Scientist: A glutamate on a helix, flanked by hydrophobic side chains, marks this site on the probable chemoreceptor glutamine deamidase CheD from a Leptospiraceae bacterium. The binder is a nanobody, numbered sequentially along its chain.

The target is: MNLPENILDVFLQPGDFYWGDSETRIRTLLGSCVSFCLWHPYLKIGGMCHYMLPSRGVRRNLENRLDGRYADEAMEMFLIEIERANTKPQEYKVKLFGGASMFSDMNLRINKQSENTDFIRLQDMGTRNIEKARQLVETFRLNVTSENLGGTRHRRLHFDLWSGNVWLKRQETNE

The starting nanobody is: EVQLVESGGGVVQPGGSLRLSCVASRIIRSLPYMAWYRQTPGNQRDWLATILFADGKIYADSVKGRFTVSRDNAKNTVYLQMNSLRPEDTALYYCRDKIFGYWGQGTLVTVSS

The two are predicted to dock like this:
Amino acid sequence: MNLPENILDVFLQPGDFYWGDSETRIRTLLGSCVSFCLWHPYLKIGGMCHYMLPSRGVRRNLENRLDGRYADEAMEMFLIEIERANTKPQEYKVKLFGGASMFSDMNLRINKQSENTDFIRLQDMGTRNIEKARQLVETFRLNVTSENLGGTRHRRLHFDLWSGNVWLKRQETNE
Amino acid sequence: EVQLVESGGGVVQPGGSLRLSCVASRIIRSLPYMAWYRQTPGNQRDWLATILFADGKIYADSVKGRFTVSRDNAKNTVYLQMNSLRPEDTALYYCRDKIFGYWGQGTLVTVSS
Repeated sequence: MNLPENILDVFLQPGDFYWGDSETRIRTLLGSCVSFCLWHPYLKIGGMCHYMLPSRGVRRNLENRLDGRYADEAMEMFLIEIERANTKPQEYKVKLFGGASMFSDMNLRINKQSENTDFIRLQDMGTRNIEKARQLVETFRLNVTSENLGGTRHRRLHFDLWSGNVWLKRQETNE
Repeated sequence: EVQLVESGGGVVQPGGSLRLSCVASRIIRSLPYMAWYRQTPGNQRDWLATILFADGKIYADSVKGRFTVSRDNAKNTVYLQMNSLRPEDTALYYCRDKIFGYWGQGTLVTVSS
């Protein structure tokens, strides 16, 4: 393991996006949210997102700024950095994490229905985020090299840009 | 098979305007990652503008404020609006699909008195 001497350690909150270099470690915690981890194996640059929702849907032109809470906008943030690096999306190794099915107070707050149908739909936000990730992979022909998606458990990630490795602390701390 | 066809080039006086179009074949149903380039004889192709699927737009410094890229997905078309044209804008203009790497054949723009 060749650790950089001066590591920049970044923690992503939901909706955050970060693009870094070979001296960067990016960390996050995922429930129903999904992270794309992009890494260029030669340039040792890349980044991570932490999106919460697939898209804003049909919205008026009230906001022009990108918002990393939405999968499609987080992907656009990646494409901007890819353009600035004078690279192509297919040059990056892509890893996907998250999308757990979670029971949370947000389901109860958003939909105060006693109906099973409405409750089940809110419980599938992780599934919706996974579906959007797969759509974006297909649209941009991304080179996905590994996935750890779905289930019911939170994930803690460490993404080391000097190696491209992503560590899942929740599964096994000694893996 | 995917084809990109540029059009809208021509001869224009300095200070004039042109709108270039790039129409994609039906195999490309959306144009989520498209760019415009230009080339003068003996030189490499210069990047001008990129349009992304969430309508993000990035411009080279040389054209910022004068050129505008846009998209009409219903027509599978990307546009380059060129205003305040100068003689040094004379070039062969290309669109490019940045996902698959396809180039069009180009459309010639000549800015001269």

What evidence do the comparisons rest on?

Colleague: Structures and outcomes alike are computed, with no measured affinities behind them. Each round makes substitutions in the template, the best nanobody so far, and is judged against it.

Scientist: In CDR2, I58 rests against the target's I80 and E83. Would the I58L variant be expected to bind less well than the template?

Colleague: No, better binding is predicted, and it becomes the template. L58 keeps only the E83 contact. The binder's F53 gains target L136, while its T50 loses a hydrogen bond to E83. That exchange doesn't clearly explain the gain.

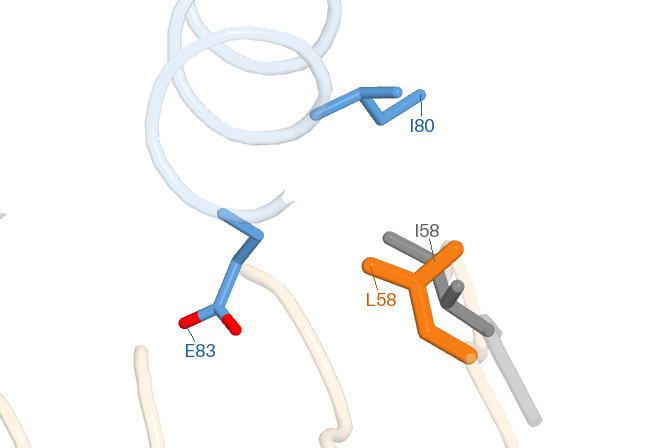
I58L beside target I80 and E83, with the old side chain gray, the new one orange and target residues blue. Only one of the repeated predictions is pictured each time, with dashes for its possible hydrogen bonds; only those that persist from model to model count as bonds in the text.

Scientist: L58 now touches target E83. How is binding affected by L58T?

Colleague: Very negatively, in the prediction, so leucine stays. No reliable binding arrangement emerges. Threonine may be too short and polar to replace leucine's packing.

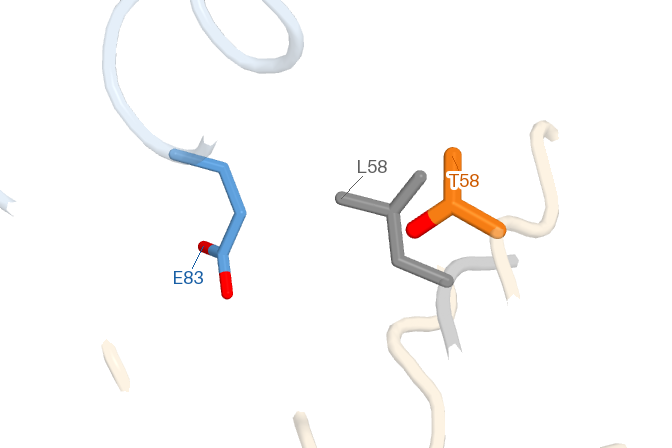
L58T beside target E83.

Scientist: Binder T50 touches target E83, while binder F53 meets target D72, L136 and F140 and hydrogen-bonds to E76 through its backbone. Describe the change in predicted affinity from T50G+F53L.

Colleague: Predicted affinity falls sharply, and the template stands. The nanobody can't be placed with confidence. Both side chains shrink, perhaps leaving gaps, but neither can be blamed alone.

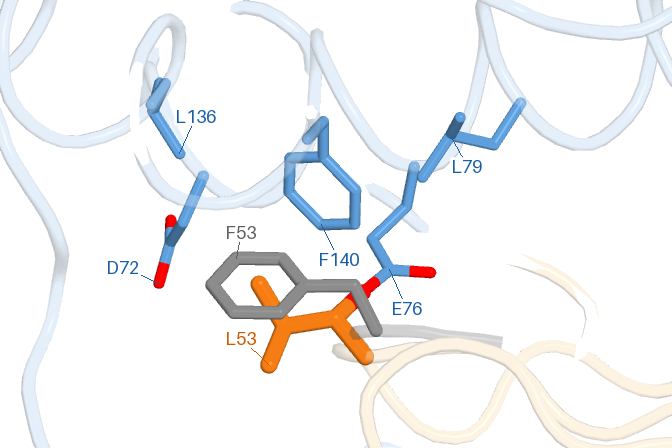
F53L among target D72, E76, L79, L136 and F140.

Scientist: In CDR1, Y33 lies against target L79, E83 and P89 and hydrogen-bonds to E83. If Y33K were made, would predicted binding suffer?

Colleague: Yes, predicted binding would suffer badly, so tyrosine stays. There is no dependable complex to inspect. Lysine could in principle pair with E83, but probably replaces a ring poorly against leucine and proline.

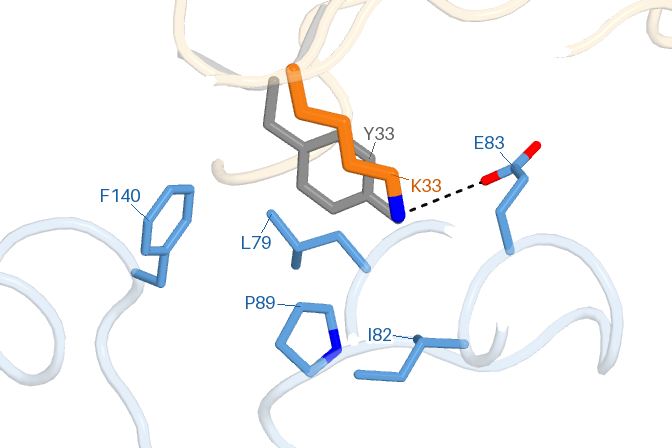
Y33K near target L79, I82, E83, P89 and F140.

Scientist: Can you tell me whether Y33A, removing that same ring from target L79, E83 and P89, damages the interface?

Colleague: Yes, binding is expected to suffer greatly, and it is dropped. The placement is again uncertain. A methyl group presumably can't cover the surface the ring does.

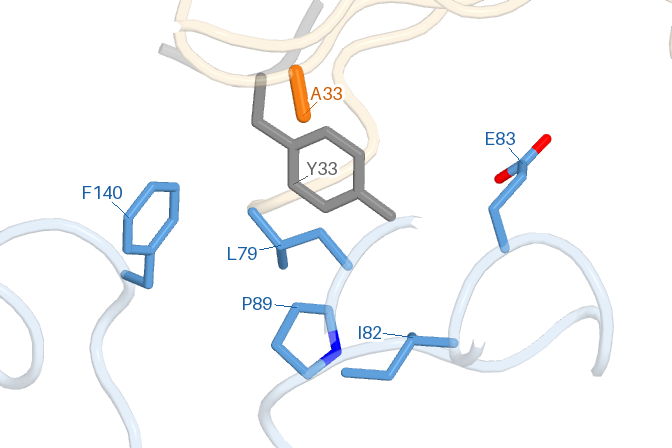
Y33A near target L79, I82, E83, P89 and F140.

Scientist: Binder D55 only grazes target E76, and I99 in CDR3 leans on target F140 and R141. Would D55N+I99E be expected to bind less well?

Colleague: Yes, much weaker binding is predicted, so neither is kept. No convincing arrangement appears. A charge against F140 may be costly, though D55N's share is unknown.

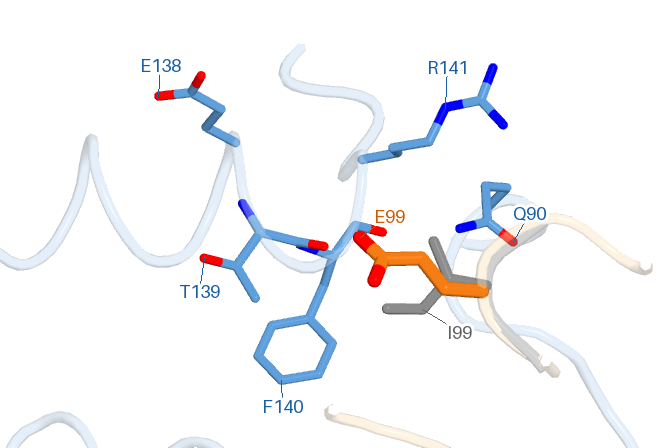
I99E near target T139, F140 and R141, with the variant laid onto the earlier design's pose.

Scientist: The backbone of binder G56 hydrogen-bonds to target E76, and I99 still meets target F140 and R141. How is binding affected by G56T+I99E?

Colleague: Very negatively, as modelled, and the template is unchanged. The nanobody shifts: T56 hydrogen-bonds to target D16, and E99's backbone to target R84. Binder P32, Y33 and L52 lose their packing against target T139, E83 and E76, respectively. Both pairs containing I99E fare poorly, which casts suspicion on it without isolating it.

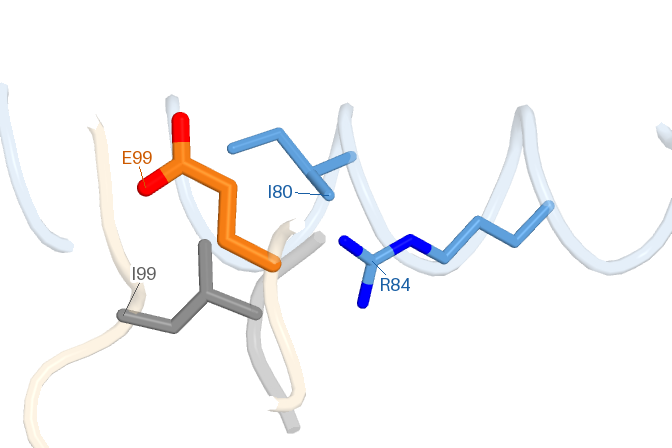
I99E near target I80 and R84, with the old binder laid onto the new pose.

Scientist: Binder T50 sits against target E83. Describe the change in predicted affinity from T50R.

Colleague: It falls steeply, so threonine remains. The model settles on no trustworthy complex. Arginine's charge complements E83, but its length may not fit here.

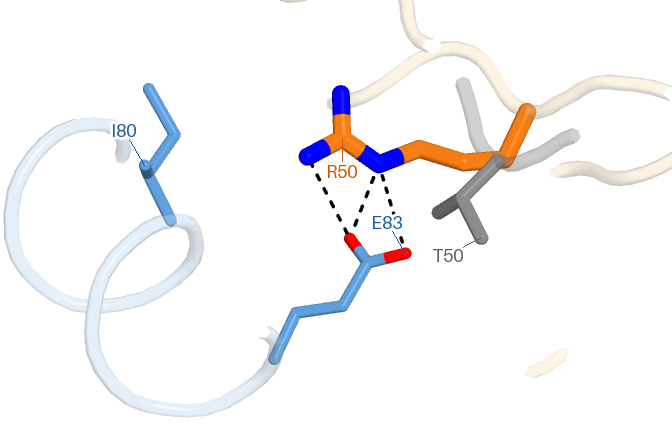
T50R beside target I80 and E83.

Scientist: Binder L52 contacts target E76, L79 and I80, and G56 has its backbone bond to E76. If L52F+G56S were made, would predicted binding suffer?

Colleague: No, predicted binding would actually improve, and both join the template. F52 keeps leucine's partners and reaches target E83. S56 retains the backbone bond and adds packing and a side-chain hydrogen bond to E76. Binder T50 regains its bond to E83, although binder P32, Y33 and F53 lose packing against target T139, E83 and L136, respectively. A broader ring and a small hydrogen-bond donor both plausibly suit this helix, but their contributions can't be separated.

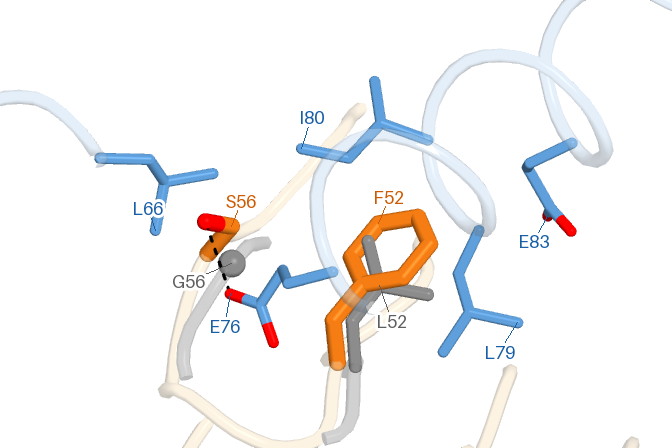
L52F+G56S among target L66, E76, L79, I80 and E83.

Scientist: In CDR3, I99 touches target F140 and R141, and F100 also touches R141. Can you tell me whether I99M+F100R damages the interface?

Colleague: Yes, a large loss is predicted, so both are discarded. M99 meets target T139 and F140, and R100 finds no stable partner, though binder S56 and L58 gain target I80. Losing the packing around R141, perhaps through repulsion between arginines, may be responsible.

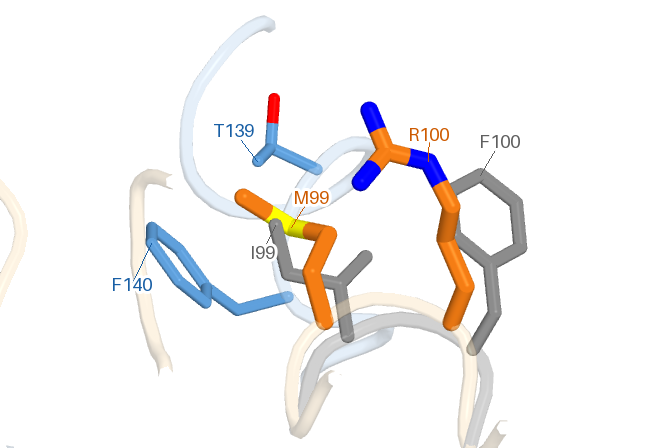
I99M+F100R near target T139 and F140, with the old binder laid onto the new pose.

Scientist: Binder L58 rests on target E83. Would the L58E variant be expected to bind less well?

Colleague: Yes, far weaker binding is predicted, and leucine stays. E58 does form a salt bridge with target R84, but that probably can't repay replacing a hydrophobic side chain with an acid near E83.

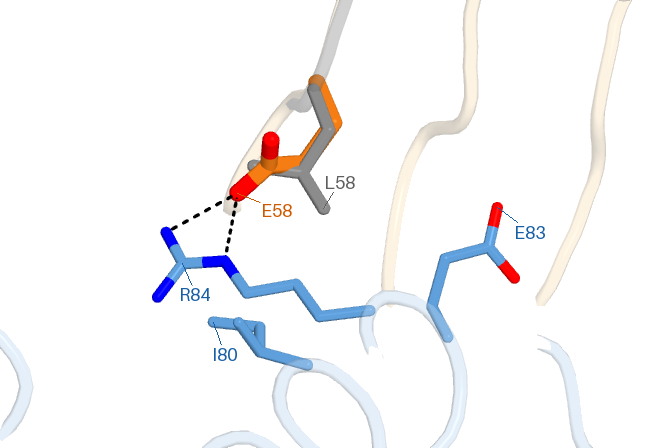
L58E beside target I80, E83 and R84.

Scientist: Binder Y33 touches target L79 and P89 and hydrogen-bonds to E83, while binder F52 spans target E76, L79, I80 and E83. How is binding affected by Y33W+F52D?

Colleague: Very negatively, by prediction, so the template stands. The complex is too uncertain to read. Aspartate between two target glutamates looks unfavorable, and tryptophan may be too bulky; either could contribute.

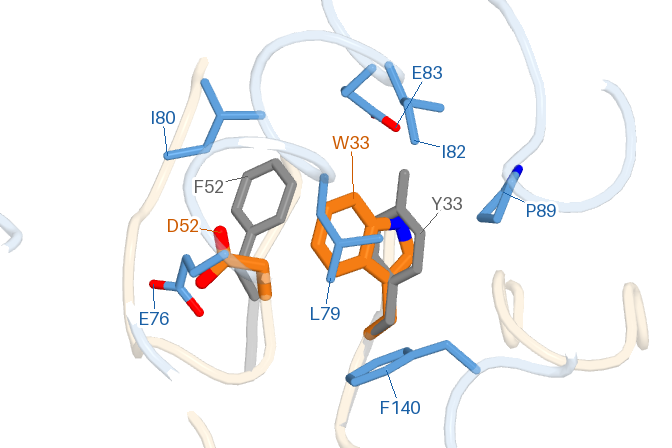
Y33W+F52D near target E76, L79, I80, E83 and P89, with the variant laid onto the earlier design's pose.

Scientist: Y33 has those same contacts, and binder A54 touches target E76 and bonds to it through the backbone. Describe the change in predicted affinity from Y33F+A54L.

Colleague: Predicted affinity rises greatly, making this the template. F33 gives up the hydrogen bond but lies against target L79, E83 and P89. L54 reaches across target R60, D72, E73 and E76, with backbone bonds to R60 and E76, and binder L58 gains target R84. Leucine may help by covering the carbon portions of charged side chains, while phenylalanine preserves the ring. Neither is tried alone, so the credit belongs to the pair.

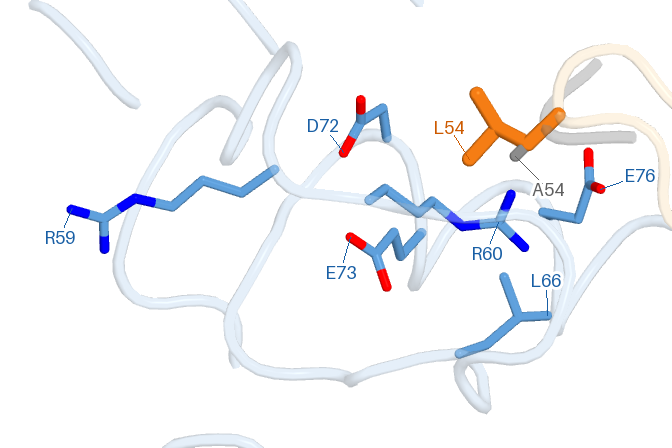
A54L among target R60, D72, E73 and E76.

Scientist: With L54 covering that charged patch and L58 against target E83 and R84, would predicted binding suffer if L54N+L58Q were made?

Colleague: Yes, predicted binding would suffer severely, so both leucines remain. No reliable placement emerges. Amides can hydrogen-bond to charged neighbors, but one or both positions seem to need nonpolar packing more.

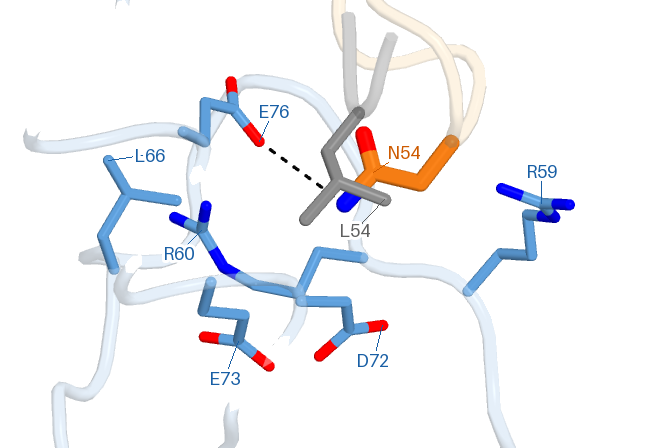
L54N among target R60, D72, E73 and E76.

Scientist: Binder T50 both touches and hydrogen-bonds to target E83. Can you tell me whether T50E damages the interface?

Colleague: Yes, binding is expected to suffer heavily, and threonine is retained. E50 still touches E83, bringing like charges together. Binder F33 loses target L79 and P89, and framework W47 loses its hydrogen bond to E83, though binder P32 gains target T139. Repulsion and added length probably both disturb the fit.

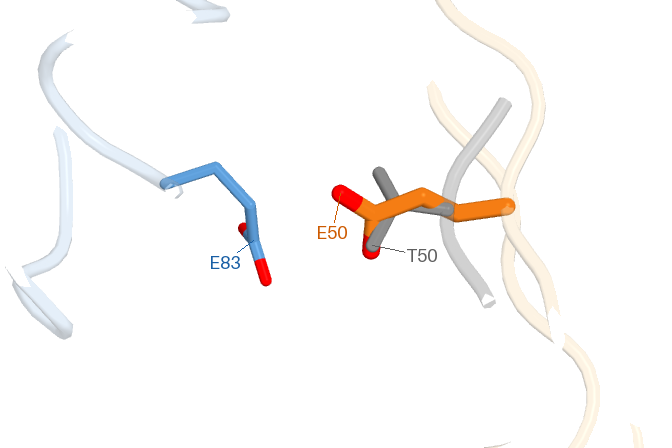
T50E beside target E83.

Scientist: T50 keeps that hold on target E83, and F52 covers target E76, L79, I80 and E83. Would T50K+F52I be expected to bind less well?

Colleague: Yes, much weaker binding is predicted, so neither is adopted. K50 touches E83 and forms a salt bridge, while I52 no longer reaches it. Binder F33, W47 and P32 change just as with T50E. The same disruption from opposite charges suggests crowding at position 50, although F52I may also cost something.

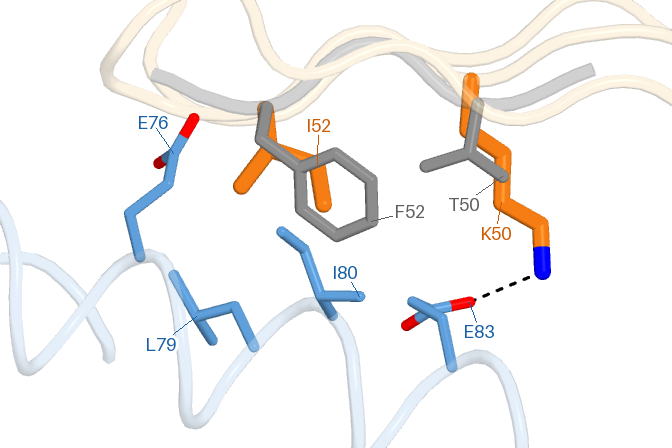
T50K+F52I beside target E76, L79, I80 and E83.

Scientist: Which design comes out best overall?

Colleague: The one carrying Y33F+L52F+A54L+G56S+I58L, which has a confidently modelled interface and is predicted to bind far better than the start.

Its sequence is: EVQLVESGGGVVQPGGSLRLSCVASRIIRSLPFMAWYRQTPGNQRDWLATIFFLDSKLYADSVKGRFTVSRDNAKNTVYLQMNSLRPEDTALYYCRDKIFGYWGQGTLVTVSS

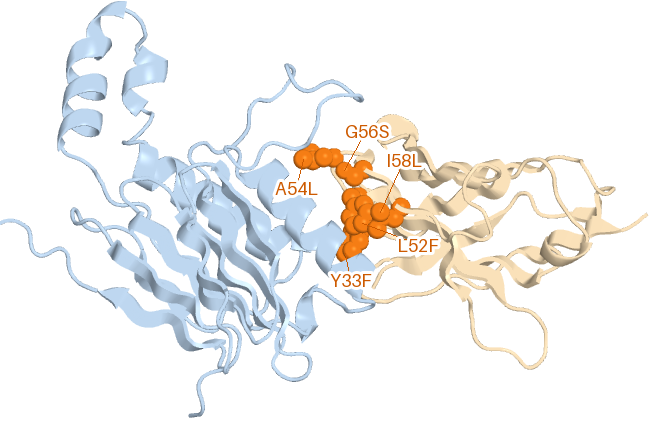
The whole final complex, with the target pale blue, the binder pale orange and side chains that differ from the start as orange spheres.

Scientist: What does this target want from a binder?

Colleague: The predictions favor hydrophobic cover along its acidic helix: phenylalanines at binder positions 33 and 52 around target L79, and leucines at 54 and 58 against the charged flanks. They also favor compact hydrogen-bond partners for the glutamates, with binder S56 and the CDR2 backbone at target E76, and binder T50 at target E83, supported by W47 and a salt bridge from K98. Binder F53, I99 and F100 cover the target's F140 and R141 patch and seem best left hydrophobic, although that preference, like several others, rests on paired substitutions.

The predictions argue against removing the ring at 33, putting long charged side chains at 50, or making 58 polar. Even on this charged surface, a new salt bridge is no assurance of better predicted binding when the surrounding fit suffers.